Mutating an antibody Fv against segregation and condensation protein B

The target is segregation and condensation protein B from the Parcubacteria group, possibly a single domain of it.

Target sequence: MSELLPDDPLNQLIVDENQPVNRDTLARLLMGYITLKKGTWEIDFTEKFRELPKKEALLLLLSAIKVRNLIDSKFKDEITPSEIIKMEIMAEGTVKSSLKILSDAKDIKVRDGKYSLPNYKIPSVAERLNKLKLQSNE

Starting Fv, numbered sequentially along the heavy (H:) and light (L:) chains: VH: QVQLVESGGGLVQPGRSLRLSCAASGFTLSSYRMHWVRQVPGKGLEWVSGITAKGGTTVYADFVKGRFTIARDNAKNSLFLQMNSLRAEDTALYYCAKLSDDGMFPNDPMDVWGQGTTVTVSS VL: AIQMTQSPSSLSASVGDRVTITCRTSQTILADINWYQQKPGKAPKLLIYDDVLLHSGVPSRFSGSGYGTDFTLTISSLQPEDFATYFCQQHLGRRAAFGQGTKVEIK

The predicted pose of the binder on its target:
Amino acid sequence: MSELLPDDPLNQLIVDENQPVNRDTLARLLMGYITLKKGTWEIDFTEKFRELPKKEALLLLLSAIKVRNLIDSKFKDEITPSEIIKMEIMAEGTVKSSLKILSDAKDIKVRDGKYSLPNYKIPSVAERLNKLKLQSNE
Amino acid sequence: QVQLVESGGGLVQPGRSLRLSCAASGFTLSSYRMHWVRQVPGKGLEWVSGITAKGGTTVYADFVKGRFTIARDNAKNSLFLQMNSLRAEDTALYYCAKLSDDGMFPNDPMDVWGQGTTVTVSS
Amino acid sequence: AIQMTQSPSSLSASVGDRVTITCRTSQTILADINWYQQKPGKAPKLLIYDDVLLHSGVPSRFSGSGYGTDFTLTISSLQPEDFATYFCQQHLGRRAAFGQGTKVEIK
């Protein structure tokens, strides 16, 4: 395998899936939708979260799973469909179909039946929800 | 058997009021978000208003804001639409519809519809 | 305000034909689309919810597809009882919006 030099112009095409996440972006994204219970880091959902389209709600949930991992590394940045279904945020069939749709579109990552939102995808989720916020103000 | 039955439609003059009722049977109304949807004969469906399962939040289409009030009486398993300052363009068949989930998370499809009640607004 | 545009507005097809109806939403977020069937003189009936899921009792010849802002309802082999108008619908917040409808006529 060849190693790219630090100043190789091809480096501009390379995306690091493990790039650090901007914590301020995550906080602004989740504000008003999701809270974490101090101590247990249990995820709680607001009425505003319940008004989101289901695929966007799942992306926000995966963002909260990432925040929980960032706060306490004993919590993994991954979740199974069964764990999501137990949260009772949407019907079992909707959880499974929406995760498949998002994974097929490459918006989320699946490995060994566990789902996560890649760090580099967070800005696009935030951008869409910011546009939604601007549209609702019109 | 799960059923929604609308009533209270009729012929009224512009500027007058009507109160539509929707009686639910075969399910507990308080578990579900509800909508009013209308349809001008030969035309498409138009969302009018929605209410949360407990009735704490109401929402209206822009064209009816300030004139219509959605309400529920969960003890009577009933939904209502108070329609004030009626206009000719409010003439339509009005449906009530139940959202399929208990309304906790997130908004769901309208899986049960009533037969509709006709409102005619003319001089 | 949510604008939903269906295409075509109407179509005629023969029994056994494959029929495709499209729905596009103006919103910029990932939409979830429901599809309804309405026969003349009847209330709408839920066919497909959350883009792809068949409602109970709906024949398997109906299917939904799409992602983002563009969605499709397909009838794989049109039957005489499929003469109806079809509507796409979504929620944004607590508000709902419908497409203008597509009338399917059987010839």

All structures and binding effects here are model predictions, and experiments might show otherwise.

The first design carries H:G55R in CDR-H2, where the glycine makes no steady target contact. With this mutation, the binder is predicted to fall far short of the starting Fv. No reliable bound arrangement emerges. Contacts do not explain this, though the loop may need glycine's flexibility.

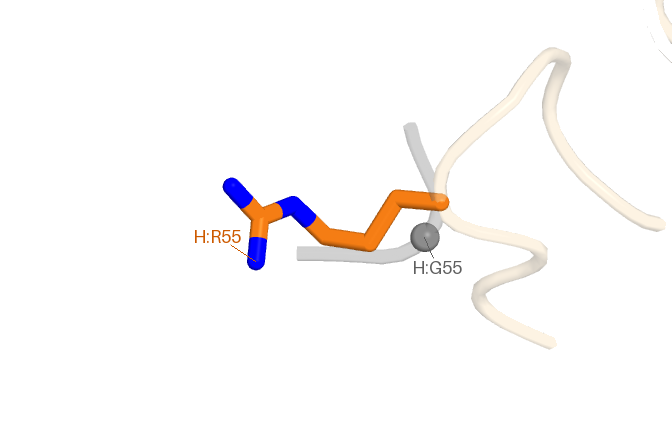
H:G55R, with the old side chain gray and the new one orange; target residues, blue in close-ups, are too distant to appear. Each close-up shows one of several predicted models, with close polar atoms joined by dashes; the discussion ignores those that don't recur across predictions.

L:L53T changes a CDR-L2 leucine that rests against target Thr94 and Ser97. Against the running best, still the starting Fv, it likely loses on binding by a wide margin. The threonine only grazes Ser97, and L:Ile29 leaves target Pro53, although contacts appear at target Gln135 and Ser136. The shorter side chain probably cannot fill leucine's space.

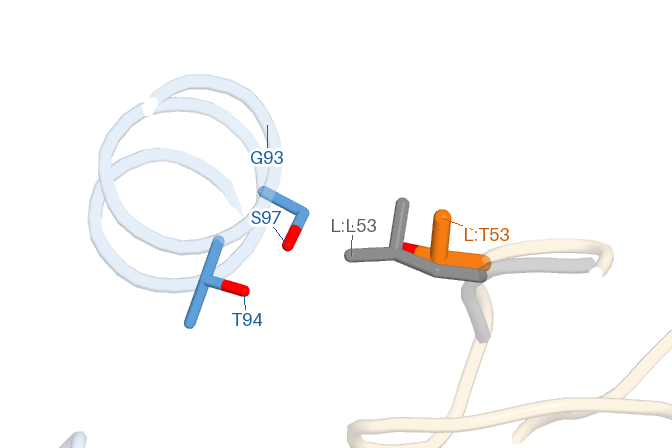
L:L53T beside target Gly93, Thr94 and Ser97.

In CDR-L3, L:R94T replaces an arginine that forms salt bridges with target Glu47 and Glu51 and lies against the latter. The predicted interaction suffers greatly, and the model cannot place the binder with confidence. Threonine is uncharged and much shorter, so the loss could reflect charge, reach or both.

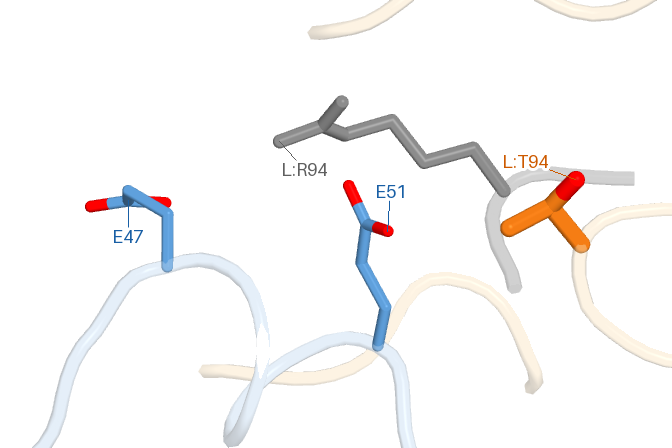
L:R94T with target Glu47 and Glu51.

L:L30A trims a CDR-L1 leucine that contacts target Lys55, Glu56 and Arg128 and hydrogen-bonds to Glu56 through its backbone. Predicted binding moves sharply downward. The alanine touches target Pro53 and Leu132 instead, and neighboring contacts rearrange. Leucine probably seats the loop by covering the hydrocarbon stems of those charged side chains, which a methyl group cannot do.

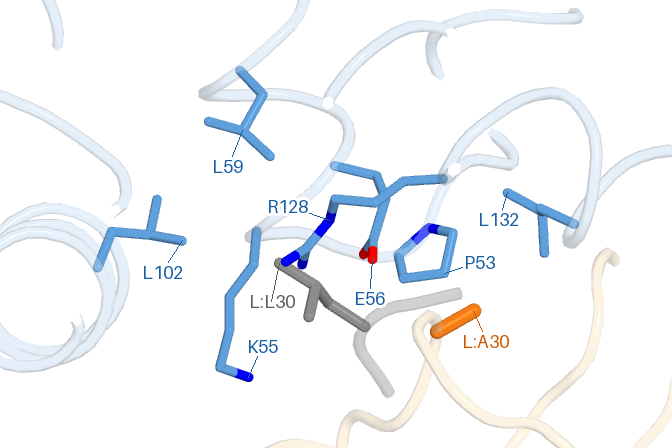
L:L30A among target Pro53, Lys55, Glu56, Leu59, Leu102, Arg128 and Leu132.

H:P109Y alters a CDR-H3 proline with no lasting target contact. Upon this mutation, the complex is predicted to form more readily, and the design becomes the running best. The tyrosine makes no steady contact either, so the benefit may be indirect, perhaps through the loop's shape. H:P109Y is carried forward.

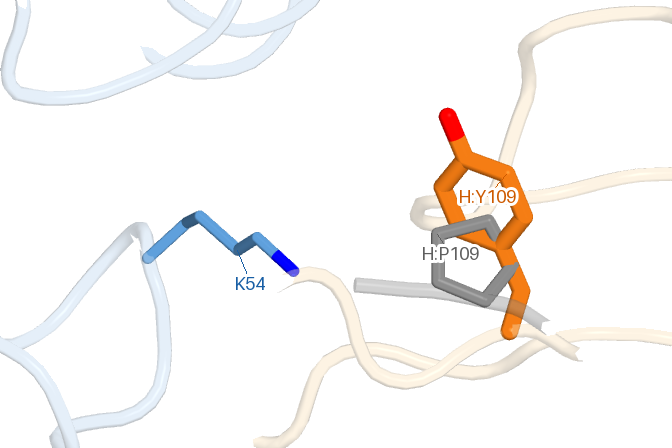
H:P109Y near target Lys54.

Consider H:P106N, at a CDR-H3 proline that leans on target Arg50. Relative to the running best, predicted affinity is essentially unchanged, and the proline stays. The asparagine hydrogen-bonds to the target backbone from Phe49 through Leu52, contacts Arg50 and Lys54, and bonds to Lys54 through its own backbone. These bonds may only repay the cost of shedding water and losing proline's rigidity.

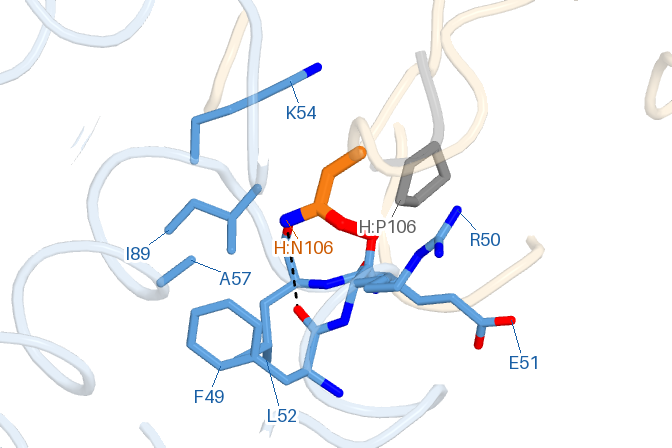
H:P106N with target Phe49, Arg50, Glu51, Leu52, Lys54, Ala57 and Ile89.

L:L30K returns to the leucine lying against target Lys55, Glu56 and Arg128. With lysine here, the binder is expected to badly underperform the running best. No dependable complex is modelled. Lysine could in principle pair with Glu56, but it brings positive charge close to Lys55 and Arg128 and lacks leucine's branched nonpolar end.

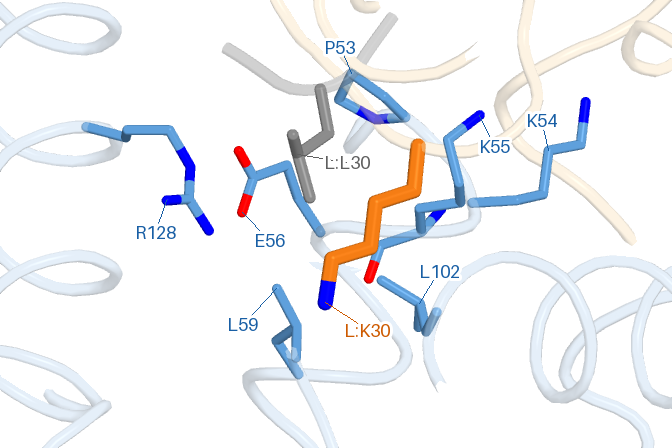
L:L30K laid onto the earlier design's pose, with target Pro53, Lys54, Lys55, Glu56, Leu59, Leu102 and Arg128.

L:R94Y again replaces the arginine paired with target Glu47 and Glu51. Against the running best, it likely ties on binding, and the arginine is retained. Tyrosine gives up the salt bridges but still lies against Glu51, while L:Leu53 slips off target Ser97. Set beside threonine, this suggests that reaching Glu51 matters more than carrying a charge.

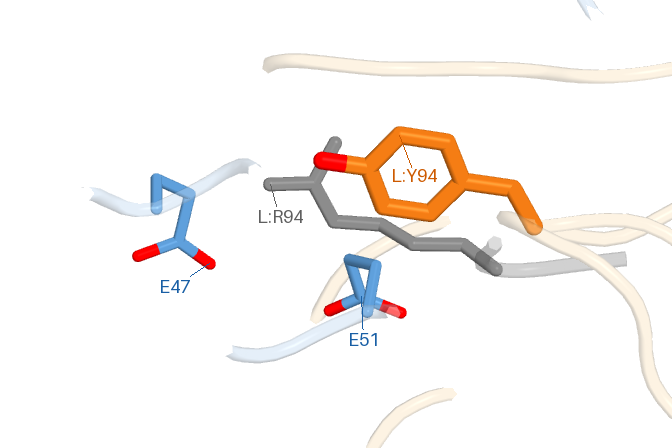
L:R94Y with target Glu47 and Glu51.

The next design combines L:T28G/L:L30F/L:D32Y/L:D50L. L:Thr28 only brushes target Arg128 and Lys131, and L:Leu30 sits as before. L:Asp32 contacts target Pro53, hydrogen-bonds to the Lys54 backbone and pairs with Lys55, while L:Asp50 pairs with Lys54 and hydrogen-bonds to Thr94. The predicted interaction suffers severely, with no trustworthy placement of the binder. Removing both acids facing the lysines is a plausible cause, but no mutation is isolated.

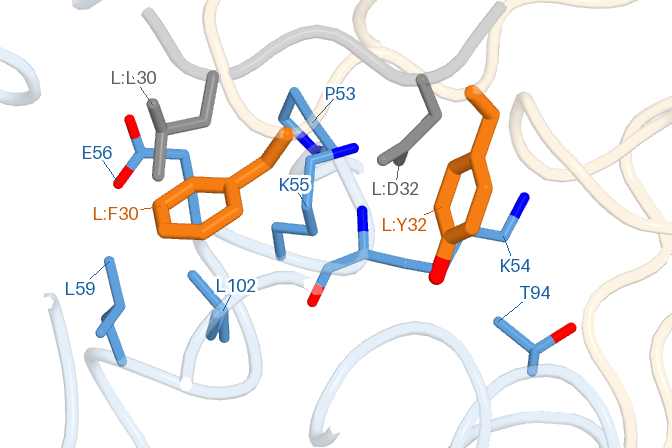
L:L30F and L:D32Y laid onto the earlier design's pose, with target Pro53, Lys54, Lys55, Glu56, Leu59, Thr94 and Leu102.

L:I29F/L:L30Q/L:V52T/L:R94K changes the leucine and arginine already discussed, along with L:Ile29, which touches target Pro53, Glu56, Arg128 and Leu132, and L:Val52, which touches target Ile101. The direction of predicted binding is downward. L:Phe29 contacts target Pro53, Lys131, Leu132 and Gln135, while L:Gln30 keeps Lys55 and Glu56 but not Arg128. L:Thr52 trades Ile101 for a hydrogen bond to Ser97, and L:Lys94 pairs only with Glu51. L:Ala31 also loses its backbone bond to Lys55, so a displaced CDR-L1 may contribute.

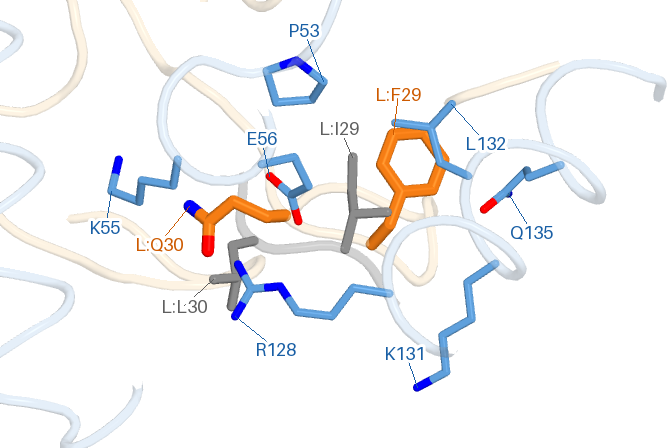
L:L30Q and L:I29F with target Pro53, Lys55, Glu56, Arg128, Lys131, Leu132 and Gln135.

H:F105D replaces a CDR-H3 phenylalanine that, in the running best, nestles among target Arg50, Lys54, Ala57, Ile89 and Met90. The complex is predicted to form far less readily, and its geometry becomes uncertain. Despite the nearby positive charges, this partly nonpolar patch probably suits an aromatic ring better than a small carboxylate, which is costly to bury.

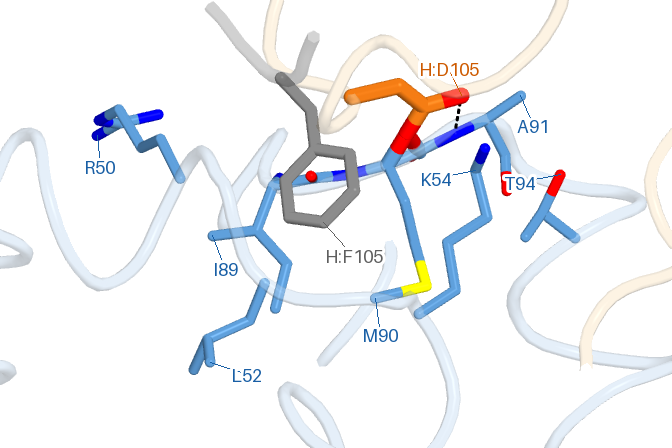
H:F105D with target Arg50, Leu52, Lys54, Ile89, Met90, Ala91 and Thr94.

Consider H:F105W/H:P106D/L:I29E/L:L30F, which changes that phenylalanine, the proline on target Arg50, and the CDR-L1 pair around target Glu56 and Arg128. Relative to the running best, predicted affinity is lowered. H:Trp105 keeps most of the ring's contacts, L:Glu29 forms a salt bridge with Arg128, and L:Phe30 reaches target Leu59 and Leu102. However, H:Asp106 sits near the like charge of target Glu51, and CDR-L2 loses contact with target Ser97 and Ile101. Either could outweigh the new contacts.

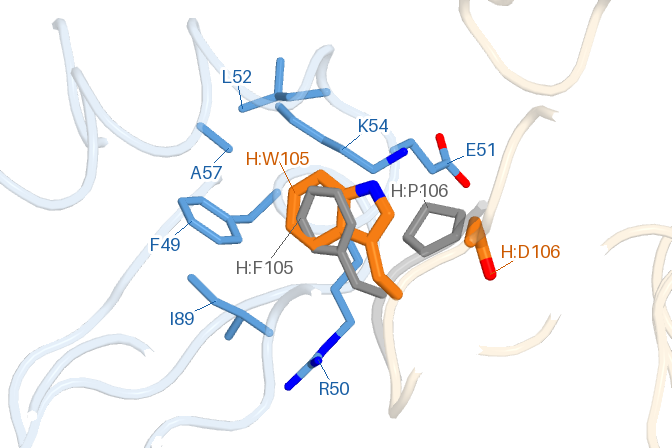
H:F105W and H:P106D with target Phe49, Arg50, Glu51, Leu52, Lys54, Ala57 and Ile89.

H:D101G/H:F105Y/H:D108N/L:I29D also alters the phenylalanine and the isoleucine. Of the CDR-H3 aspartates it replaces, H:Asp101 has no steady target contact and H:Asp108 pairs with target Lys54. With this set included, the binder is predicted to outbind the running best, and it takes that place with all four mutations. H:Tyr105 lies on target Ile89, Met90 and Ala91, and L:Asp29 forms a salt bridge with Arg128. H:Gly101 and H:Asn108 make no steady contact. Target Lys54 loses its salt bridges to H:Asp108 and L:Asp50 but gains a bond to the H:Pro106 backbone, while L:Leu30 loses its bond to Glu56 and reaches Leu102. The new charge pair and ring position may help, but no single mutation can be credited.

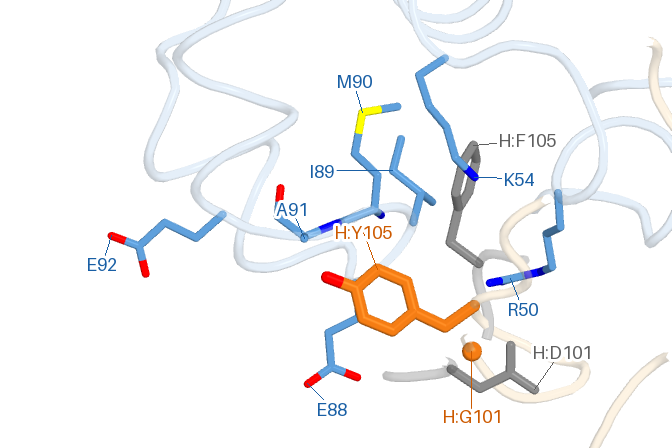
H:F105Y and H:D101G with target Arg50, Lys54, Glu88, Ile89, Met90, Ala91 and Glu92.

L:R95L replaces a CDR-L3 arginine that only skims target Ser136, Asn137 and Glu138. Against the running best, it likely loses on binding. The leucine settles on Ser136 and L:Leu92 gains target Leu132 and Gln135, but H:Tyr105 leaves Ala91. The contacts give no clear explanation, though the target's polar, acidic tail may prefer arginine.

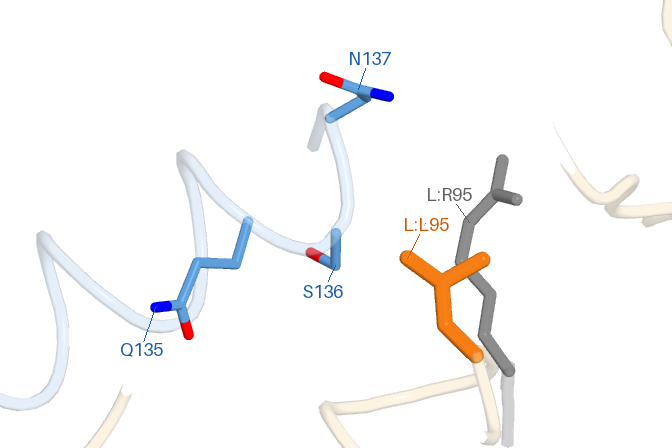
L:R95L beside target Gln135, Ser136 and Asn137.

The best design overall carries H:D101G/H:F105Y/H:D108N/H:P109Y/L:I29D. It is predicted to bind far better than the starting Fv, with a confidently modelled interface.

Final sequence: VH: QVQLVESGGGLVQPGRSLRLSCAASGFTLSSYRMHWVRQVPGKGLEWVSGITAKGGTTVYADFVKGRFTIARDNAKNSLFLQMNSLRAEDTALYYCAKLSGDGMYPNNYMDVWGQGTTVTVSS VL: AIQMTQSPSSLSASVGDRVTITCRTSQTDLADINWYQQKPGKAPKLLIYDDVLLHSGVPSRFSGSGYGTDFTLTISSLQPEDFATYFCQQHLGRRAAFGQGTKVEIK

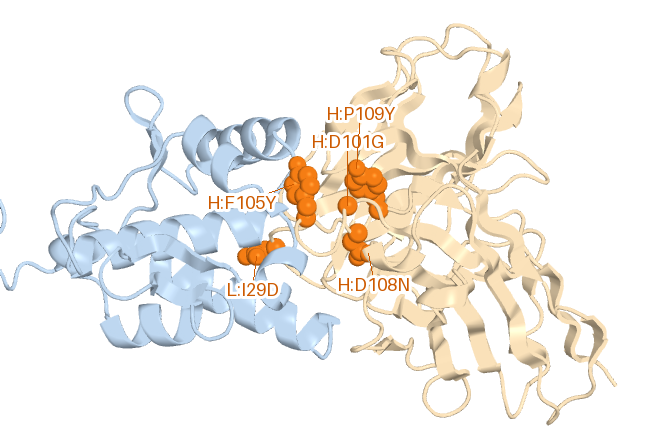
The final complex, with the target pale blue, the binder pale orange and the side chains that differ from the start as orange spheres.

For this target, the predictions favor an aromatic ring at H:105 against target Ile89 and Met90, leucine at L:30 between target Lys55 and Arg128, and leucine at L:53 on target Thr94. L:94 needs a side chain large enough to reach target Glu51, with arginine and tyrosine doing about equally well. Tyrosine is favored over proline at H:109 despite making no steady contact.

The best model also places L:Asp32 and L:Asp51 against target Lys55, L:Asp50 against Thr94, L:Asp29 against Arg128, and the framework residue L:Tyr67 against Ile101, Ala105 and Asp107, although none was tested alone. The predictions argue against short side chains at L:30, L:53 and L:94, lysine at L:30, aspartate at H:105, arginine at H:55 and leucine at L:95. More tentatively, they disfavor an acid at H:106 and removing L:Asp32 and L:Asp50 together.